Designing a nanobody against a DUF4288 domain-containing protein

Target, a DUF4288 domain-containing protein from Gammaproteobacteria: MLGLVKGNDQTIGFVYYCLLCGVINMDEVNRWAEKVIGENEVSDLPDYIFDLIDFKGEVTELRRLIGLFPSWECTKAQDRAVCGIAVKRGEKLSQDDVSFNEEQALEALKKHPEIEKLFRETFPFIDL

Starting nanobody, numbered sequentially along the chain: EVQLLESGGGLVQPGGSLRLSCAASGRISSNNPRAWFRQAPGKERELVSEIIGESGKAYADSVKGRFTISRDNSKNTLYLQMNSLKPEDTAVYYCNAVQTRGGEVYAYWGQGTLVTVSS

Modelled complex:
């Protein structure tokens, strides 16, 4: 249900994916953790969620804090759609690492409404 | 099943460069996380750099600006370009791939390649 633990980690996986791709920043990870704590019973939450509300360390240290290998599976088209969210938020795509331009990323986002829906559900405090 | 094989380690002087390669056998999607970890003597294994999707990259502060992670999907190979090497970079470097199959998350590791930075 929550997607925060080994065997059911889709939510933390998506959050981590968005962070690495530059779609969200660490402050937004902190706010996501606050949302999760506010919406759920403490006994249903893994310990790392409580550490995330004020985490300011390196992204590479975040993986140690979480204590699992976060993983969110997507197609190449869905990855491009995630980049489309970054473009919509005013972020610039790195030319070294992408095979597509900003218009193509935005088009992929339009074609994959499930990605925008997932983003809005995960980060309702972000005005997309 | 995925097998990972690192290469490119060796002895280099401070300020030198090395390029590590990690060839994968078996199928790894370009969207699955790929990473380099390192373990120095007496220390825990630490994440050095990670790549996710086409645009997602992360670097430890200690290597940022000196190391560059990349991949060649046509060769199923992950790279770590290491420039301006310091004695503190001495470690065994491991490549890592993470994959979800049938709802289970699998982490695959190479055997490691030694990098020694010494006068």
């Amino acid at each position: 249900m929550l997607g925060l633990v080994k065997g059911n980690d889709q939510t933390i996986g998506f959050v981590y994916y968005c962070l690495l791709c530059g779609v969200i920043n660490m402050d937004e990870v902190n706010r996501w953790a606050e949302k999760v704590i506010g919406e759920n019973e403490v006994s249903d939450l893994p310990d790392y969620i409580f550490d995330l509300i004020d985490f300011k360390g390196e992204v590479t240290e975040l993986r140690r804090l979480i204590g699992l290998f976060p993983s969110w599976e997507c197609t190449k088209a869905q990855d491009r759609a995630v980049c489309g969210i970054a473009v919509k938020r005013g972020e610039k795509l790195s030319q070294d690492d992408v095979s597509f331009n900003e218009e193509q990323a935005l088009e992929a986002l339009k074609k994959h409404p499930e990605i925008e829906k997932l983003f809005r559900e995960t980060f309702p405090f972000i005005d997309l | 099943e995925v097998q990972l094989l690192e290469s490119g380690g060796g002895l280099v002087q401070p300020g030198g460069s090395l390029r590590l390669s990690c060839a994968a056998s078996g199928r790894i999607s370009s969207n699955n996380p790929r990473a380099w970890f390192r373990q120095a003597p007496g220390k825990e294994r630490e994440l050095v750099s990670e790549i996710i999707g086409e645009s997602g990259k992360a670097y430890a502060d200690s290597v940022k600006g000196r190391f560059t992670i990349s991949r060649d999907n046509s060769k199923n190979t992950l790279y770590l370009q290491m420039n301006s090497l310091k004695p503190e970079d001495t470690a065994v470097y491991y490549c890592n791939a993470v994959q979800t199959r049938g709802g289970e998350v699998y982490a695959y590791w190479g055997q490691g390649t030694l990098v020694t930075v010494s006068s």

All structures and outcomes here are computed predictions, not laboratory measurements.

Round 1. Problem: The binder's Asn31, in CDR1, hydrogen-bonds to the backbone of target Cys74 and Thr75. Its Asn32 grazes target Glu73, and Gly56, in CDR2, grazes target Leu20 and Cys21. Do N31M, N32R and G56S together compromise predicted binding? Solution: Yes, severely. The model cannot place the variant with confidence. Methionine lacks asparagine's hydrogen-bonding amide, but any of these replacements could be responsible.

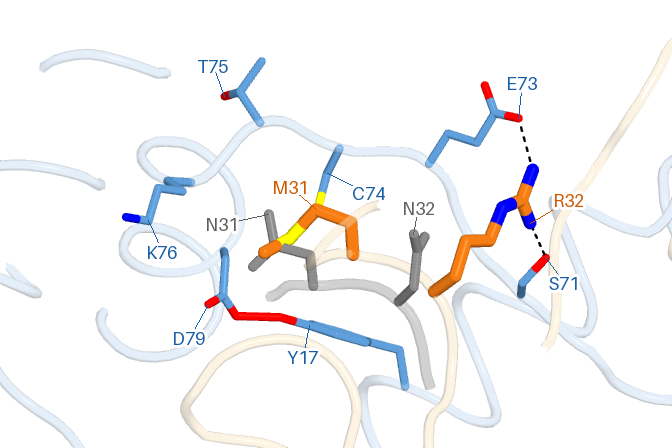
N31M and N32R near target Glu73, Cys74 and Thr75, with old side chains gray, new ones orange and target residues blue. The close-ups each come from a single predicted structure, whose polar contacts are dashed; the text counts only contacts that most of the models share.

Round 2. Problem: The binder's Ile52 rests against target Tyr17 and Leu20, Glu54 hydrogen-bonds to target Asp79 and Ser99, and Thr100, in CDR3, to target Ser71 and Glu73. How do I52L, E54R and T100R alter recognition? Solution: Predicted recognition worsens greatly. Leu52 adds packing and Arg100 pairs with target Asp9, but Arg54 loses the glutamate's bonds and approaches target Lys76. Repulsion between those positive charges may contribute.

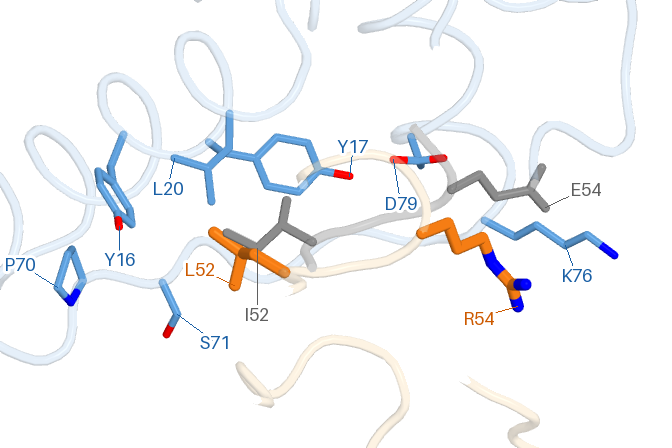
I52L and E54R near target Tyr17, Leu20, Lys76 and Asp79.

Round 3. Problem: Beside the binder's Ile52, which meets target Tyr17 and Leu20, Gly53 skims target Tyr17 and Asp79. What is the effect of I52D with G53S on predicted binding? Solution: Strongly negative, with no reliable pose. Burying a charge against hydrophobic side chains is probably costly, though the serine could also crowd the site.

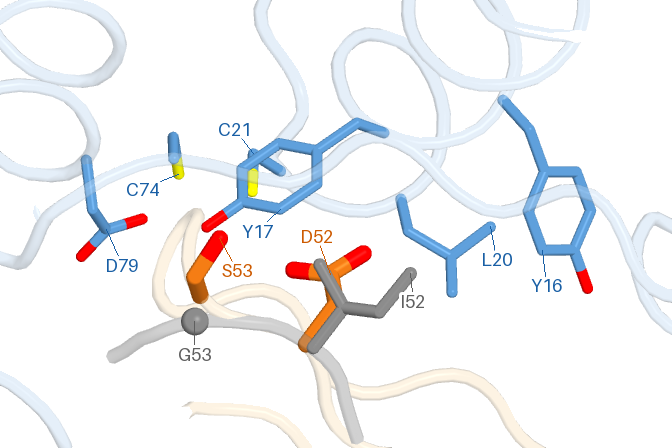
I52D and G53S, laid onto the earlier design's pose, near target Tyr17, Leu20 and Asp79.

Round 4. Problem: The binder's Val105, in CDR3, leans on target Ser71. Does predicted binding drop with V105S? Solution: No, it climbs, and this becomes the working design. Ser105 hydrogen-bonds to target Asp9, suggesting that a hydroxyl suits this polar spot better than valine's methyl groups.

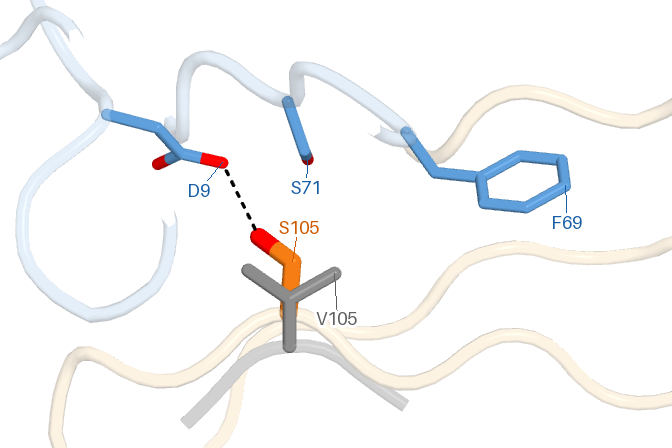
V105S beside target Asp9 and Ser71.

Round 5. Problem: The binder's Asn32 now brushes target Ser71. Does N32T compromise binding? Solution: No, predicted binding is intact but no better, so the working design stays. Thr32 makes no lasting contact, and there was apparently little to lose.

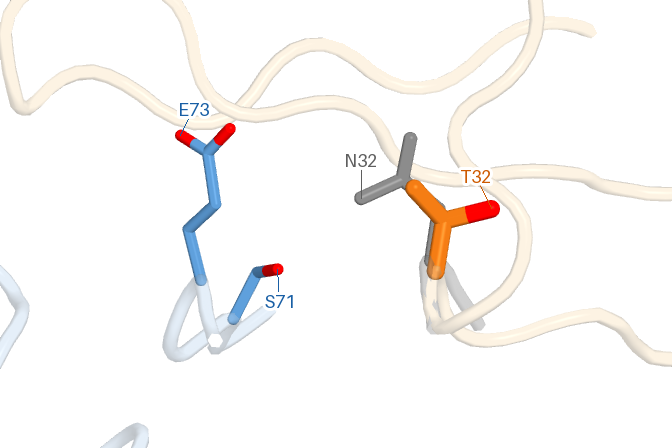
N32T near target Ser71 and Glu73.

Round 6. Problem: The binder's Gly56 lies just against target Leu20 and Cys21, while Ser105 bonds to target Asp9. How do G56L and S105T alter recognition? Solution: Predicted recognition worsens sharply, and no dependable pose emerges. Threonine retains a hydroxyl, so suspicion falls more on the bulky leucine, although neither is tested alone.

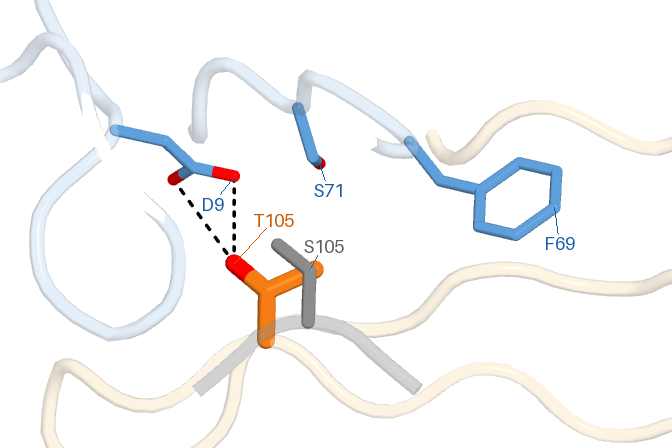
S105T near target Asp9, Phe69 and Ser71.

Round 7. Problem: What is the predicted effect of G56D alone, at the binder's light contact with target Leu20 and Cys21? Solution: Strongly negative, again without a trustworthy pose. Serine, leucine and aspartate here all appear in badly faring variants, which suggests that the loop needs glycine's small size or backbone freedom.

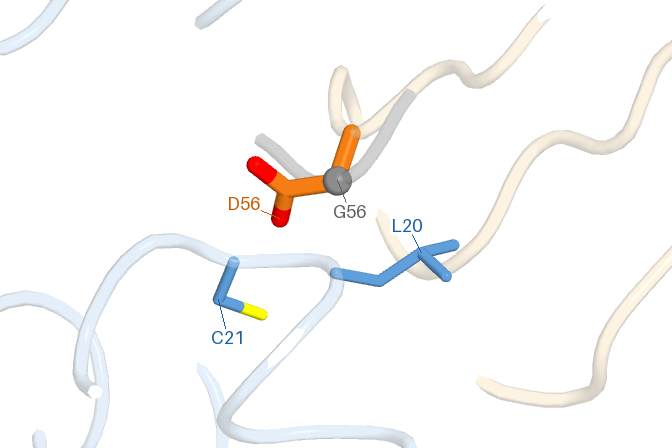
G56D beside target Leu20 and Cys21.

Round 8. Problem: The binder's Ile52 contacts target Tyr17 and Leu20, Tyr59 grazes target Thr60, and Ser105 bonds to target Asp9. Does predicted binding drop with I52A, Y59T and S105R? Solution: No, it holds steady, and none is kept. Ala52 loses target Leu20 and Thr59 still grazes Thr60, while Arg105 forms a salt bridge with target Asp9 and bonds to Ser71. Gains and losses may cancel.

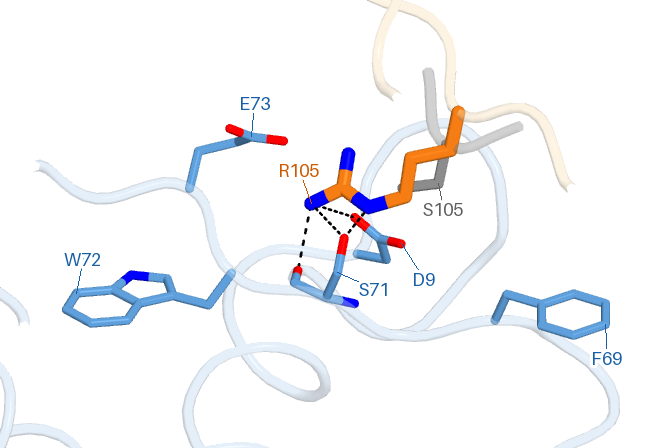
S105R near target Asp9 and Ser71.

Round 9. Problem: In the binder's CDR3, Glu104 touches target Gly7 and Ala107 touches target Phe69. Do E104D and A107P compromise binding? Solution: They don't; they strengthen predicted binding and join the working design. Asp104 forms a salt bridge with target Lys6 and bonds to Gly7's backbone, despite the like charge of Asp9 nearby. The binder's Ser105 backbone gains bonds to target Lys6 and Asp9. Pro107 keeps the Phe69 contact and may stiffen the loop, so either replacement could be helping.

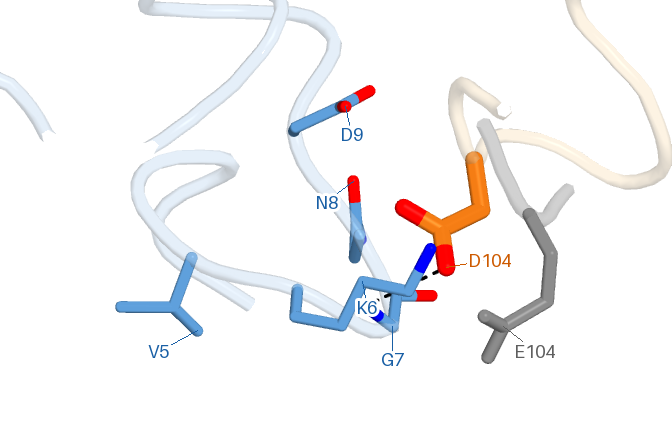
E104D beside target Lys6, Gly7 and Asp9.

Round 10. Problem: The binder's Ile52 sits against target Tyr17 and Leu20. How does I52V alter recognition? Solution: Predicted recognition is essentially unchanged, and isoleucine stays. Valine reaches both residues, so the extra carbon seems dispensable.

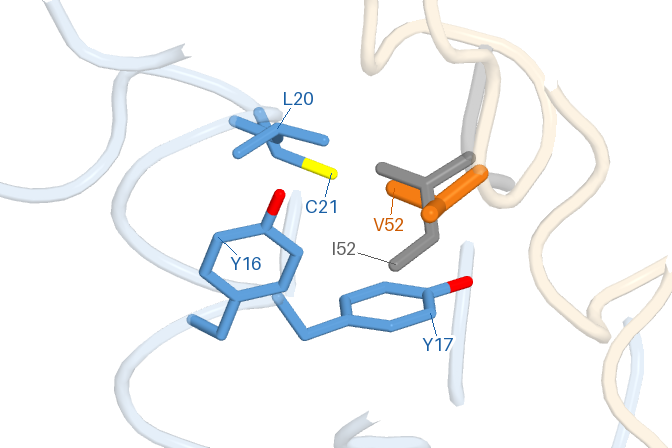
I52V beside target Tyr17 and Leu20.

Round 11. Problem: The binder's Ala58, in CDR2, only skims target Leu20, Val59 and Thr60. What is the effect of A58L on predicted binding? Solution: Neutral, so alanine remains. Leucine nestles against those same residues, and the contacts do not explain why fuller packing earns nothing.

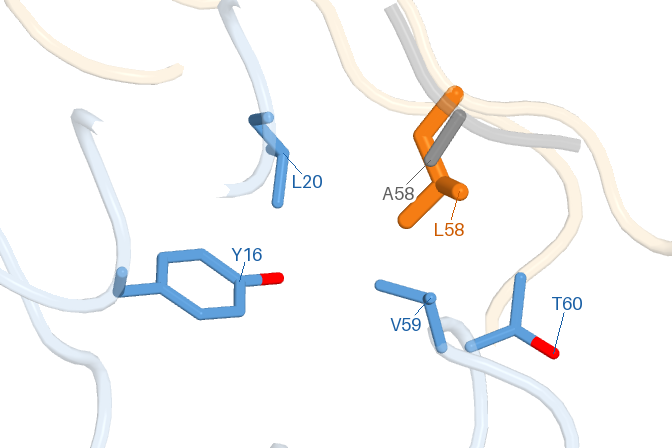
A58L near target Leu20, Val59 and Thr60.

Round 12. Problem: The binder's Ser29, in CDR1, has no stable contact with the target. Does predicted binding drop with S29D? Solution: No, it holds about level, and serine stays. Aspartate finds no partner either, which probably explains the indifference.

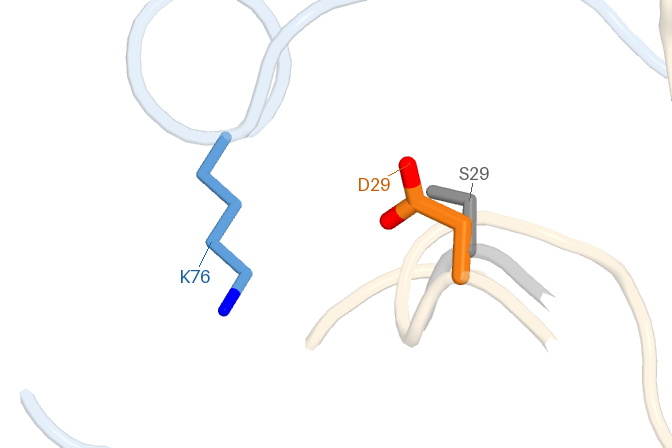
S29D with target Lys76.

Round 13. Problem: The binder's Asp104 engages target Lys6 and Gly7, and Pro107 rests on target Phe69. Do D104Y and P107V compromise predicted binding? Solution: Yes, and both are discarded. Val107 still meets Phe69, but Tyr104 makes no steady contact, and the binder's Gly103 and Ser105 lose backbone bonds to the target. Losing this polar network is the likely cost, though proline's removal may matter too.

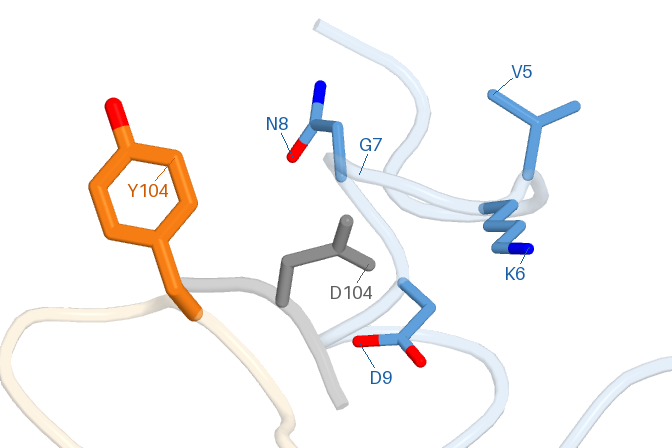
D104Y near target Lys6, Gly7 and Asp9.

Round 14. Problem: The binder's Thr100 bonds to target Ser71 and touches Glu73, while its neighbours Gln99 and Arg101 make no regular contact. How do Q99L, T100R and R101V alter recognition? Solution: Predicted recognition improves, and all are carried into the working design. Arg100 forms salt bridges with target Asp9 and Glu73 and bonds to Ser71; Leu99 and Val101 stay off the target. A positive charge between acids plausibly helps, but it is not isolated here, and T100R fared badly in different company in round 2.

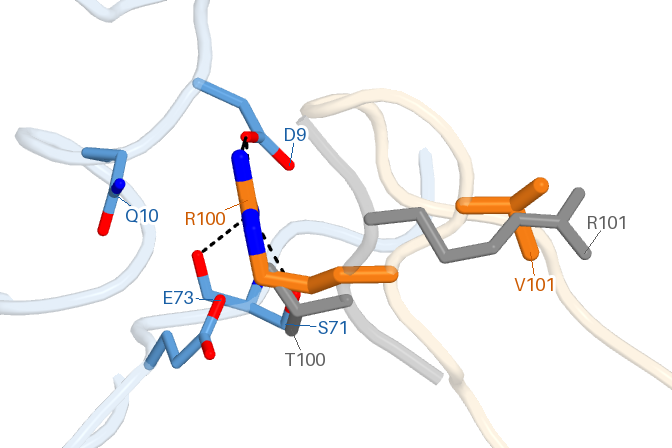
T100R and R101V near target Asp9, Gln10, Ser71 and Glu73.

Round 15. Problem: The binder's Glu50, in CDR2, bonds to target Tyr16 and pairs with Arg63, while Asp104 pairs with target Lys6. What is the predicted effect of E50W with D104L? Solution: Strongly negative, so neither is adopted. Trp50 lies against target Leu20, Val59 and Thr60, and Leu104 merely touches target Gly7. Hydrophobic contact apparently cannot make up for the lost salt bridges and hydrogen bonds.

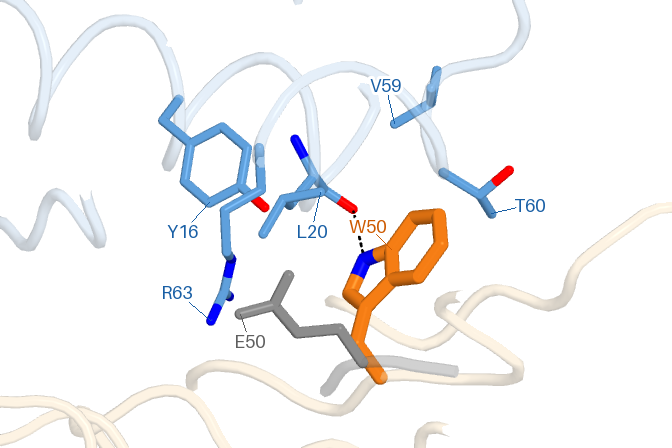
E50W near target Tyr16, Leu20, Val59, Thr60 and Arg63.

Round 16. Problem: The binder's Val98, in CDR3, touches target Phe69, and Ser105 bonds to target Lys6, Asp9 and Ser71. Does predicted binding drop with V98L and S105N? Solution: Yes, steeply, and the working design stands. Leu98 also reaches target Arg63. Asn105 bonds to target Phe69 and Ser71 but loses Lys6 and Asp9, and the binder's Asp104 loses its salt bridge. Either larger side chain may displace the loop.

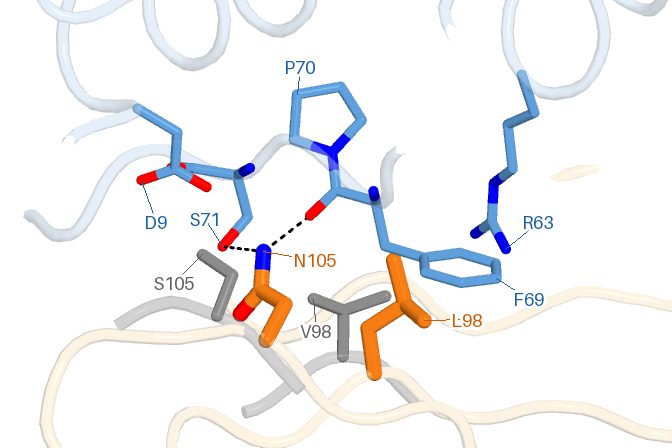
S105N and V98L near target Asp9, Arg63, Phe69 and Ser71.

The best design comes from round 14. It carries Q99L, T100R, R101V, E104D, V105S and A107P, all in CDR3, and is predicted to bind far better than the start.

Final sequence: EVQLLESGGGLVQPGGSLRLSCAASGRISSNNPRAWFRQAPGKERELVSEIIGESGKAYADSVKGRFTISRDNSKNTLYLQMNSLKPEDTAVYYCNAVLRVGGDSYPYWGQGTLVTVSS

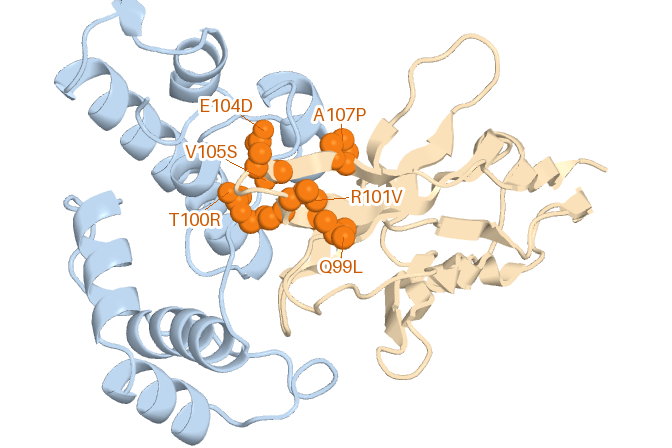
The final complex, with the target pale blue, the binder pale orange and changed side chains as orange spheres.

What does this target want? The predictions favor a polar CDR3 with well-placed charges: Arg100 between target Asp9 and Glu73, a short acid at 104 for target Lys6, and serine at 105 for target Asp9 and Ser71. They favor hydrophobic cover for target Phe69, supplied by the binder's Phe37, Val98, Pro107 and Trp109.

In CDR2, they favor Glu50 facing target Tyr16 and Arg63, isoleucine or valine at 52 against target Tyr17 and Leu20, and glycine at 56. The binder's Asn31, Glu54 and Lys57 also persist, contacting target Cys74, Phe100 and Asp97 respectively, while the replacements at 29, 32 and 58, tried alone, make little difference.

The clearest thing to avoid is replacing the binder's Gly56. On evidence from combined replacements, the predictions also discourage an acid at 52, a positive charge at 54, bulky hydrophobic residues at 50 and 104, and the pairing of Leu98 with Asn105.